Substitutions in a minibinder against an Actinomycetes DUF3558 protein

The target is a DUF3558 domain-containing protein from Actinomycetes, possibly a single domain of it.

Target sequence: MKRTTLLATLFAATALAGCTSINGGNPTTGATQPPATQTSDTGSTGSPAARLNLDKVKGNPCDLLTAAQVSALGNVDVKTKTSSTGPVCTWEGKSLLDDSTYEVRIAADQTFENQLANSRSAAVFSEKTIDGVRTFSRDSTDASRSCLTIIEAGDKGTVGAAVDVAKNKLSTQKPCTESEKLAATVIGNLRG

Starting binder sequence: MTEEEKELFIIEIYDALELKRIRLLRDAEEDNDGSYRGIYRELNRMMKYIKKNYGDVLRRDEER

A model of the two together, with the target as the first chain:
């Protein structure tokens, strides 16, 4: 399977039908390029509710979840690293087949708009507002095992929340649903 | 080692490689960093080898 071929197939299965909802998008310039970026991606960014406080965790991504919330993730080991865009905390499932892996990343210098612009062409891409905060979810292939949700975190930063769903949980858990639940938890912890 | 145990081991190894590949791709894209490309290619090569030699095991597992 070539990435290009799979990408085109999945894109046609999901995006073509979904993107023709663009036809309902007035001002009907319609096609694949409704002026989403120009219609201000968001009345939602004008929402007064949406200021997250990344300073609460002082650059430590493992503090994005409380100890009780980490316990609720299941049978995991914590690992950390620093990537080129910021620090990362991973709660890695202990059983390869039965335990999901959860990851958060603080990208204090990656704006939501830049990440959004770079992500619109992903094979799986969906914007939504979670608890008054702008997010999008993405995956490079088909979201069949994994999904990443990016959270707007103030004017200059973002938080990424990713879930790799354990193979034996895929019959009951959808990866982007799980990454959006993780994002909602992070949003709740960063309010204030 | 029984045949069932061998098949489970193959399934577990293949799943581990798949997860590693997913994480490498996500990291490469989040960091906008092509330096992961060599490792990604080698993971693809290893997974293709397993699929070529144990594809029946993997297909039976997917049918469960």
């Amino acid at each position: 399977m070539k990435r290009t071929t799979l990408l085109a197939t999945l894109f046609a299965a999901t995006a073509l039908a979904g993107c023709t909802s663009i036809n309902g998008g007035n001002p009907t310039t319609g096609a694949t390029q409704p002026p989403a970026t120009q219609t201000s991606d968001t009345g939602s960014t004008g929402s007064p509710a949406a200021r997250l406080n990344l300073d609460k965790v002082k650059g430590n991504p493992c503090d994005l979840l409380t100890a009780a919330q980490v316990s609720a993730l299941g049978n995991v080991d914590v690992k950390t690293k620093t990537s080129s865009t910021g620090p990362v905390c991973t709660w890695e499932g202990k059983s390869l087949l039965d335990d999901s892996t959860y990851e958060v990343r603080i990208a204090a210098d990656q704006t939501f708009e830049n990440q959004l612009a770079n992500s619109r062409s992903a094979a799986v891409f969906s914007e939504k507002t979670i608890d008054g905060v702008r997010t999008f979810s993405r995956d490079s292939t088909d979201a069949s095992r994994s999904c990443l949700t990016i959270i707007e975190a103030g004017d200059k930063g973002t938080v990424g929340a990713a879930v790799d769903v354990a193979k034996n949980k895929l019959s009951t858990q959808k990866p982007c649903t799980e990454s959006e639940k993780l994002a909602a938890t992070v949003i709740g912890n960063l309010r204030g | 080692m029984t045949e069932e145990e061998k098949e489970l081991f193959i399934i577990e190894i293949y799943d581990a490689l798949e997860l590693k590949r997913i994480r490498l791709l996500r990291d490469a894209e989040e960091d906008n960093d092509g330096s992961y490309r060599g490792i990604y290619r080698e993971l693809n090569r290893m997974m293709k080898y397993i699929k070529k030699n144990y594809g029946d095991v993997l297909r039976r597992d997917e049918e469960r």

All structures were modeled, and every verdict on binding is a prediction drawn from them, not a measurement.

The first mutant changed Arg26 to Ser and Asp31 to Met in the binder's first helix. Arg26 had formed salt bridges with the target's Glu103 and Asp164, hydrogen-bonded to Ser146 and lain against Leu148 and Ala162. Asp31 had bound the target's Ser83, Ser84, Thr85 and Arg105. Predicted binding was greatly reduced, and the starting design remained the incumbent, the best so far. The mutant could not be placed reliably, probably because neither replacement could supply the lost charged contacts.

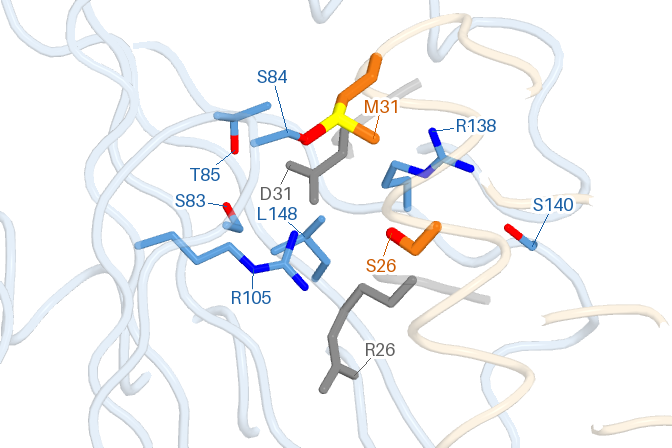
Arg26 to Ser and Asp31 to Met near target Ser83, Thr85, Arg105 and Leu148, with old side chains gray, new ones orange and target residues blue. Dashes in these pictures mark polar contacts in a single prediction; a bond that most other predictions lack is treated as absent in the text.

Binder Leu25, which rested on the target's Ser140, was changed to Tyr, together with Arg26 to Leu. Predicted binding fell steeply, with no trustworthy bound arrangement. Leucine might suit the target's Leu148 and Ala162, but offered nothing to the acids beside them.

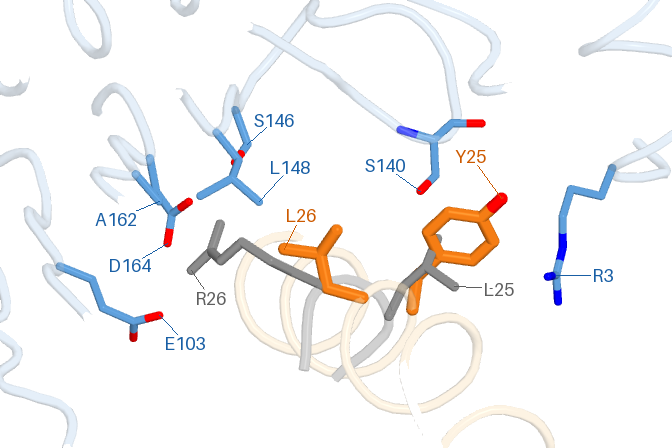
Arg26 to Leu and Leu25 to Tyr, overlaid on the earlier pose, near target Glu103, Ser140 and Asp164.

Next came Leu25 to Ile, Arg26 to Ile and Glu29 to Arg. Binder Glu29 had paired with the target's Arg138 and hydrogen-bonded to Ser140. The result was a large reduction in predicted binding and an uncertain placement. Besides losing the Arg26 salt bridges, this mutant may have set a positive charge against the target's Arg138.

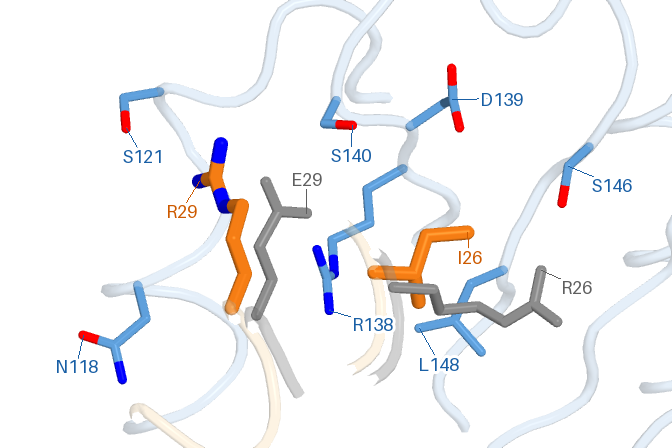
Arg26 to Ile and Glu29 to Arg near target Arg138, Ser140 and Leu148.

Another mutant combined Leu8 to Lys, Arg23 to Lys and Glu29 to Gln. Binder Leu8 had grazed the target's Leu97, while Arg23 had bridged Glu92 and Asp164 and hydrogen-bonded to Thr101. Predicted binding was reduced. Lys8 made no lasting contact, Gln29 hydrogen-bonded to the target's Arg138 and Ser140, and Lys23 only brushed Glu103. Lysine apparently could not replace arginine's broad, forked head, although the other substitutions may have contributed.

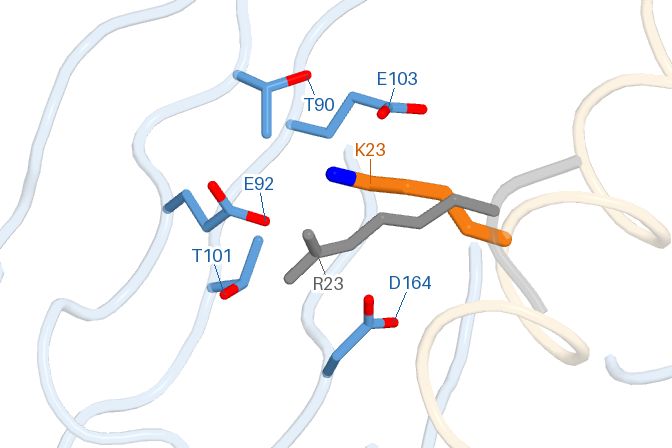
Arg23 to Lys near target Glu92, Thr101, Glu103 and Asp164.

Ile11 to Leu, Glu12 to Arg and Leu19 to Ile altered binder residues that touched the target's Lys167 (lightly), Leu97 and Arg145, respectively. This too reduced predicted binding. Arg12 and Ile19 kept their partners, but Leu11 lost contact, and the binder shifted. Its Asp31 gave up hydrogen bonds to the target's Ser83 and Thr85, which may account for some of the cost.

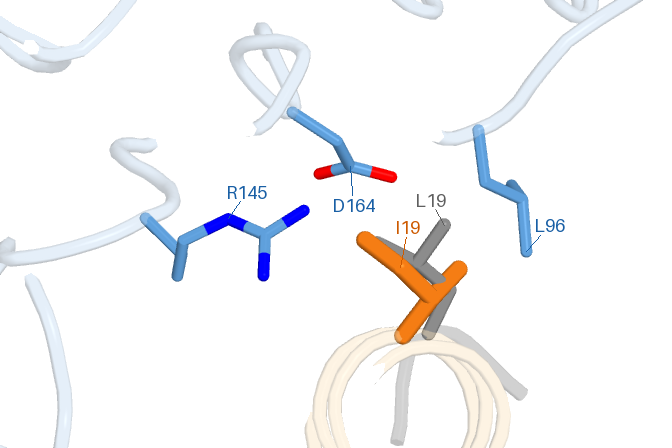
Leu19 to Ile near target Leu96, Arg145 and Asp164.

Glu12 to Phe, at the contact with the target's Leu97, was paired with Arg26 to Lys, at the contact with Glu103 and Asp164. Predicted binding dropped sharply, and no dependable complex emerged. Positive charge alone may be insufficient at binder position 26, though Phe12 was not tested separately.

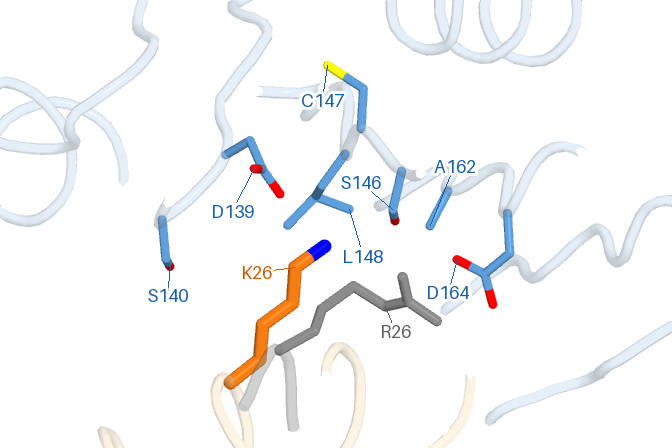
Arg26 to Lys, overlaid on the earlier pose, near target Ser146, Leu148 and Asp164.

The next substitutions were Asp15 to Ser, Arg26 to Asp and Asp61 to Glu. Binder Asp15 had paired with the target's Arg145 and touched Leu97 and Lys167, and Asp61, on the second helix, had paired with Lys167. Predicted binding was much reduced, leaving the binder's position unresolved. An aspartate at 26 would likely be repelled by the acids that had held the arginine.

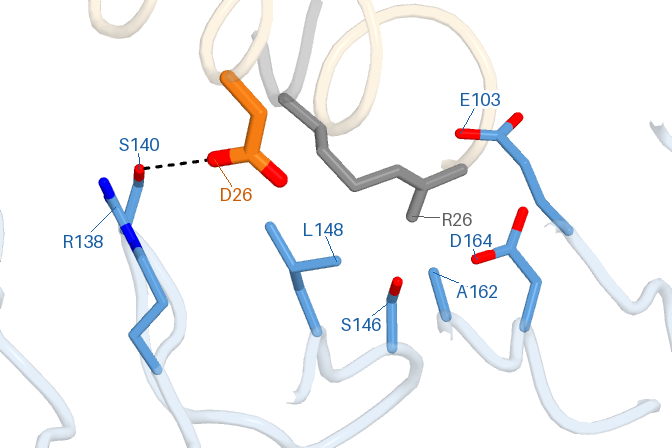
Arg26 to Asp near target Glu103, Ser146 and Asp164.

Arg23 to Glu and Arg26 to Gln replaced both binder residues that reached the target's Glu92, Glu103 and Asp164. A large loss of predicted binding followed, again without a credible placement. The acidic patch had presumably lost its counter-charges and gained a repulsive neighbor.

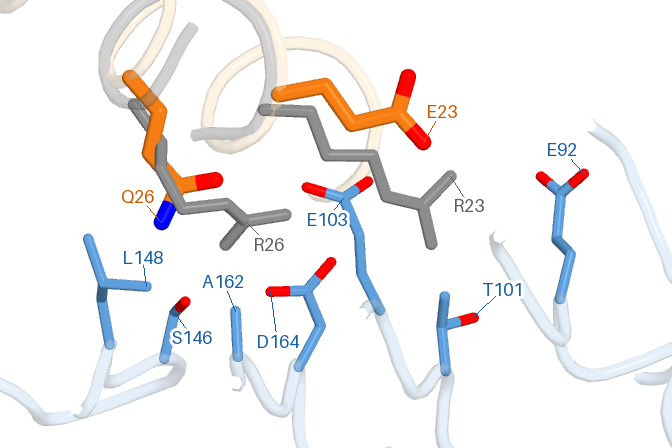
Arg26 to Gln and Arg23 to Glu, overlaid on the earlier pose, near target Glu92, Glu103 and Asp164.

Arg23 to Tyr, Asp27 to Phe and Asp31 to Glu were tried together. Binder Asp27 had formed salt bridges with the target's Lys81 and Arg105, despite lying near the like-charged Glu103. Predicted binding was heavily reduced, and the model found no convincing fit. Aromatic rings were probably poor substitutes on this highly charged stretch of the target.

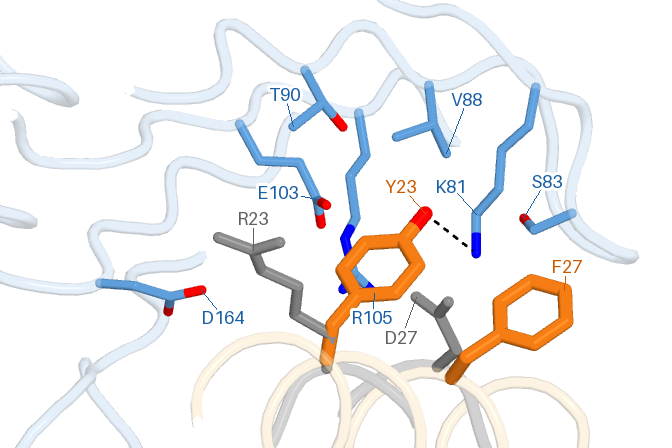
Arg23 to Tyr and Asp27 to Phe near target Lys81, Glu103, Arg105 and Asp164.

Glu18 to Ile and Glu30 to Met replaced binder residues that had formed salt bridges with the target's Arg145 and Arg105, respectively. Glu30 had also leaned on Leu148. Predicted binding improved, and this mutant became the incumbent. Ile18 only skimmed Arg145, while Met30 lay against Arg105 and Leu148. The binder shifted, bringing its Ile22 onto the target's Ser146 and breaking the salt bridge from its Asp31 to Arg105. Methionine plausibly suited a site made of leucine and the hydrocarbon stem of arginine, but neither substitution was isolated.

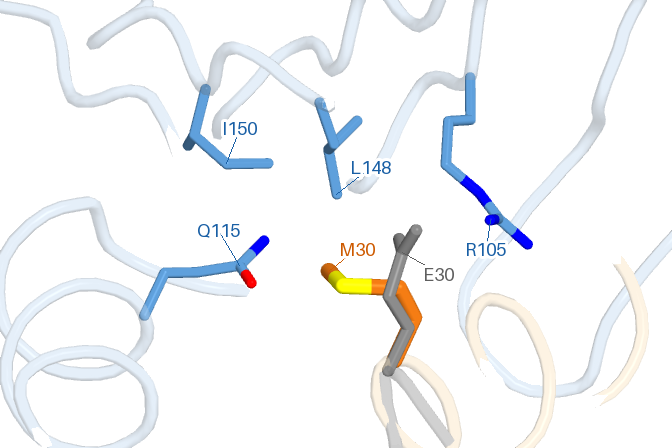
Glu30 to Met, with the old binder overlaid on the new pose, near target Arg105, Leu148 and Ile150.

On that incumbent, Glu5 to Ser, Phe9 to Glu and Leu43 to Arg changed residues with no persistent target contact. Predicted binding was nevertheless greatly reduced. The binder moved, but the new side chains also stayed clear of the target, so contacts did not explain the loss. Charges in place of Phe9 and Leu43 may have disturbed the binder's own fold.

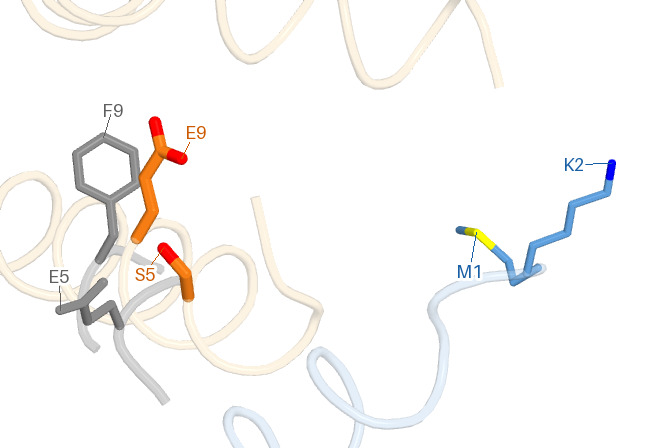
Phe9 to Glu and Glu5 to Ser, with target Met1 and Lys2.

Glu12 to Asn, Asp15 to Gly and Met46 to Thr followed. In the incumbent, Glu12 paired with the target's Arg3 and Asp15 with Arg145, both touched Leu97, and Met46 lay outside the interface. Predicted binding declined steeply. Asn12 and Gly15 kept only faint contact around the target's Leu96, and binder Ile11 left Leu97. The missing salt bridges and glycine's tendency to loosen a helix were both plausible causes.

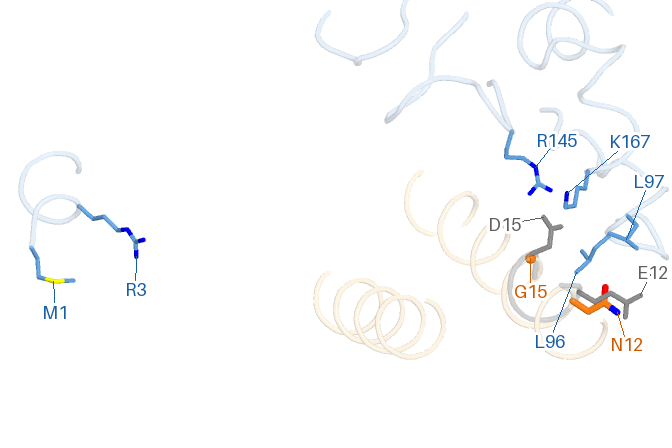
Asp15 to Gly and Glu12 to Asn near target Arg3, Leu97, Arg145 and Lys167.

Arg21 to Lys and Arg60 to Lys involved binder residues that did not regularly meet the target. Predicted binding was essentially unchanged, and the incumbent stayed. The pose shifted, but neither lysine engaged the target, suggesting that these positions tolerated a swap that preserved charge.

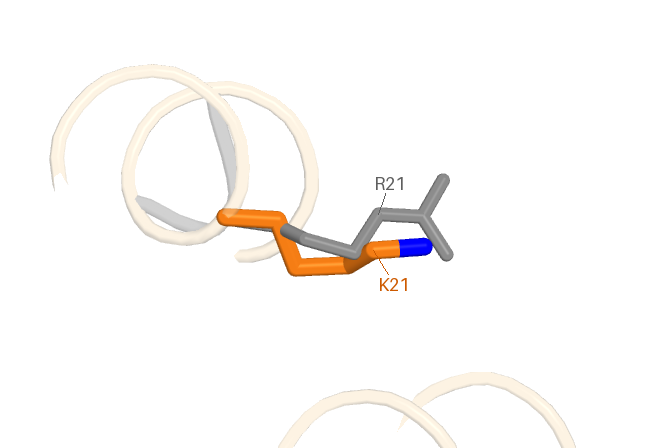
Arg21 to Lys, with no target residue close enough to draw.

Asp27 to Pro and Asp31 to Gln altered the binder's links to the target's Lys81 and Arg105 and to its Ser83, Ser84 and Thr85. Predicted binding was sharply reduced. Pro27 met the target's Arg138 instead, Gln31 only grazed Ser84 and Thr85, and binder Arg26 came off Leu148. Proline removed the salt bridges and may also have distorted the helix beside Arg26.

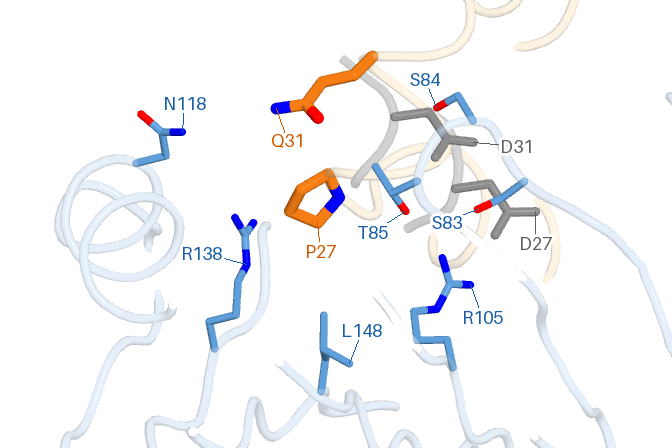
Asp31 to Gln and Asp27 to Pro near target Ser84, Thr85, Arg105 and Arg138.

Ile11 to Trp, Leu19 to Asp and Glu29 to Gln came next. Binder Ile11 had rested on the target's Leu97, Leu19 had lightly touched Leu96, Arg145 and Asp164, and Glu29 had paired with Arg138. The reduction in predicted binding was large. Trp11 found no stable partner, and Gln29 hydrogen-bonded to the target's Arg138 and Ser140. Asp19 touched Leu96 but sat near the target's Glu92 and Asp164, making repulsion a likely contributor.

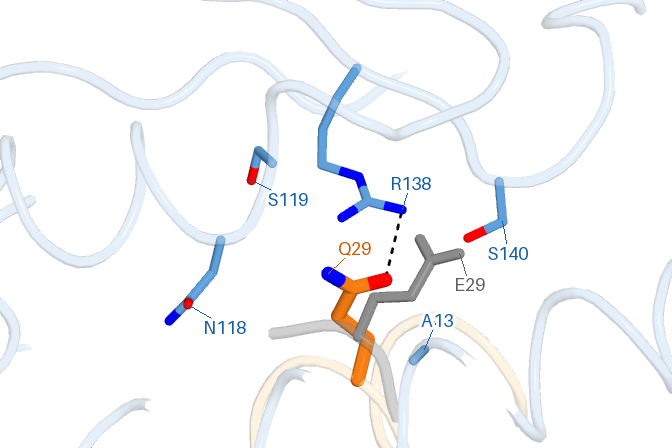
Glu29 to Gln near target Asn118, Arg138 and Ser140.

Leu8 to Thr and Ile11 to Glu changed binder residues touching the target's Leu97, and Ile22 to Leu changed one lying on Arg145 and Ser146. Predicted binding was reduced. Thr8 and Glu11 disengaged, and Leu22 kept only Arg145. Losing these contacts perhaps outweighed the return of the salt bridge between binder Asp31 and the target's Arg105.

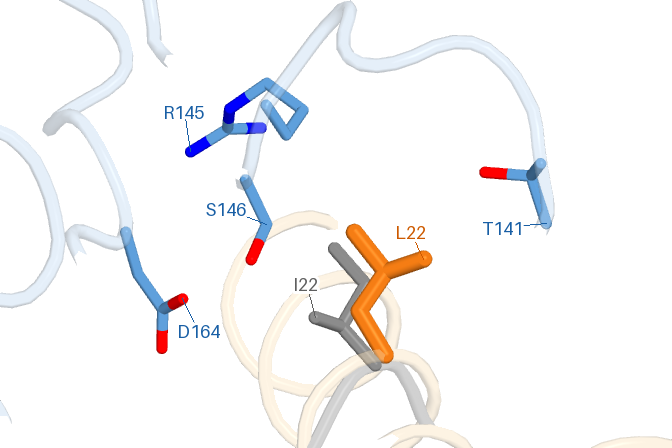
Ile22 to Leu near target Arg145 and Ser146.

Leu19 to Ile, Ile22 to Val and Glu29 to Phe revisited binder positions near the target's Leu96, Ser146 and Arg138, respectively. Predicted binding improved, making this the new incumbent. Ile19 settled against the target's Leu96 and Arg145, Val22 retained Ser146, and Phe29 spread across Asn118, Arg138 and Leu148. As the binder shifted, its Met30 reached the target's Ile150 and its Leu25 met Ser140. A broader nonpolar contact around positions 29 and 30 was a reasonable explanation, but no substitution could be credited alone, and Ile19 had also appeared in a mutant with reduced predicted binding.

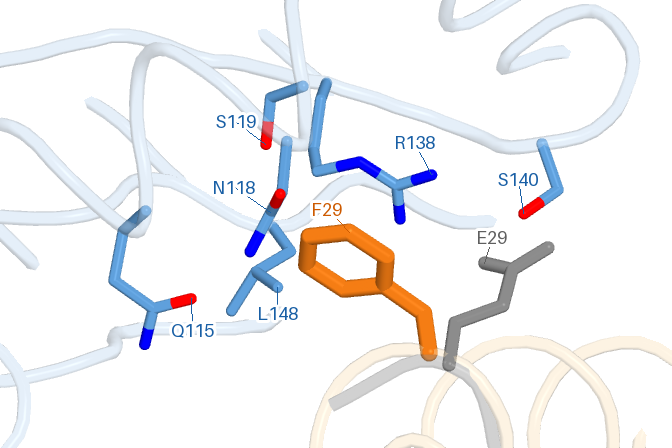
Glu29 to Phe near target Asn118, Arg138 and Leu148.

Ile11 to Glu, Arg26 to Lys and Met30 to Glu were then made on that design. Binder Ile11 now touched the target's Lys167, Arg26 still bridged Glu103 and Asp164, and Met30 covered Arg105, Leu148 and Ile150. Predicted binding was greatly reduced, with no reliable placement. Lysine probably failed to reproduce the arginine's network, and Glu30 would have returned a charge to a largely nonpolar contact.

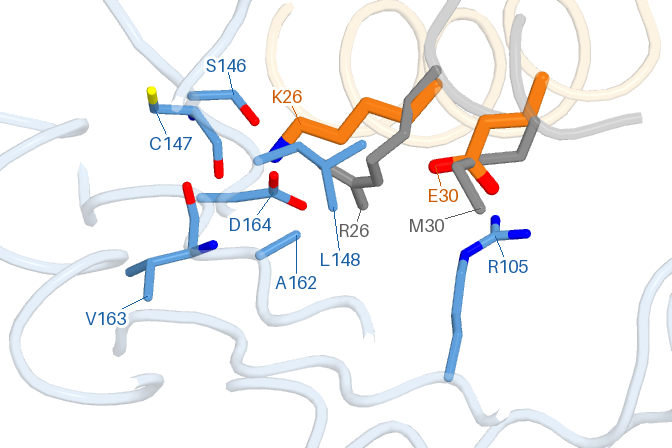
Arg26 to Lys and Met30 to Glu, overlaid on the earlier pose, near target Arg105, Leu148 and Asp164.

The best design overall carried Glu18 to Ile, Leu19 to Ile, Ile22 to Val, Glu29 to Phe and Glu30 to Met. Its interface was modeled with confidence, and its predicted binding was greatly improved over the start.

Final binder sequence: MTEEEKELFIIEIYDALIIKRVRLLRDAFMDNDGSYRGIYRELNRMMKYIKKNYGDVLRRDEER

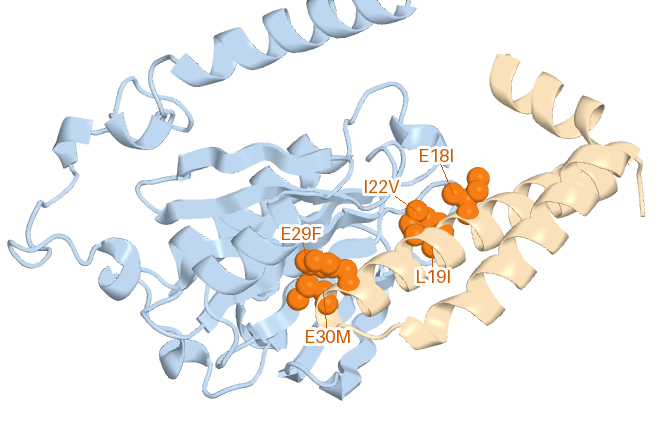
The final complex, with the target pale blue, the binder pale orange and side chains that differ from the start shown as orange spheres.

The predictions favored a helix presenting Arg23 and Arg26 to the target's Glu92, Glu103 and Asp164. Every mutant lacking either arginine had reduced predicted binding, even with lysine in its place, though all carried other substitutions. The binder acids worth keeping were Asp15 against the target's Arg145, Asp27 against Lys81 and Arg105, Asp31 against Ser83 and Ser84, and, on thinner evidence, Asp61 against Lys167. Around this polar center, the predictions favored nonpolar side chains: Phe29 and Met30 over the target's Leu148 and its neighbors, and Ile18, Ile19 and Val22 along Arg145 and Ser146. They argued against acids facing the target's acidic patch, proline or glycine within the binding helix, and charges in place of nonpolar binder residues such as Phe9 and Leu43.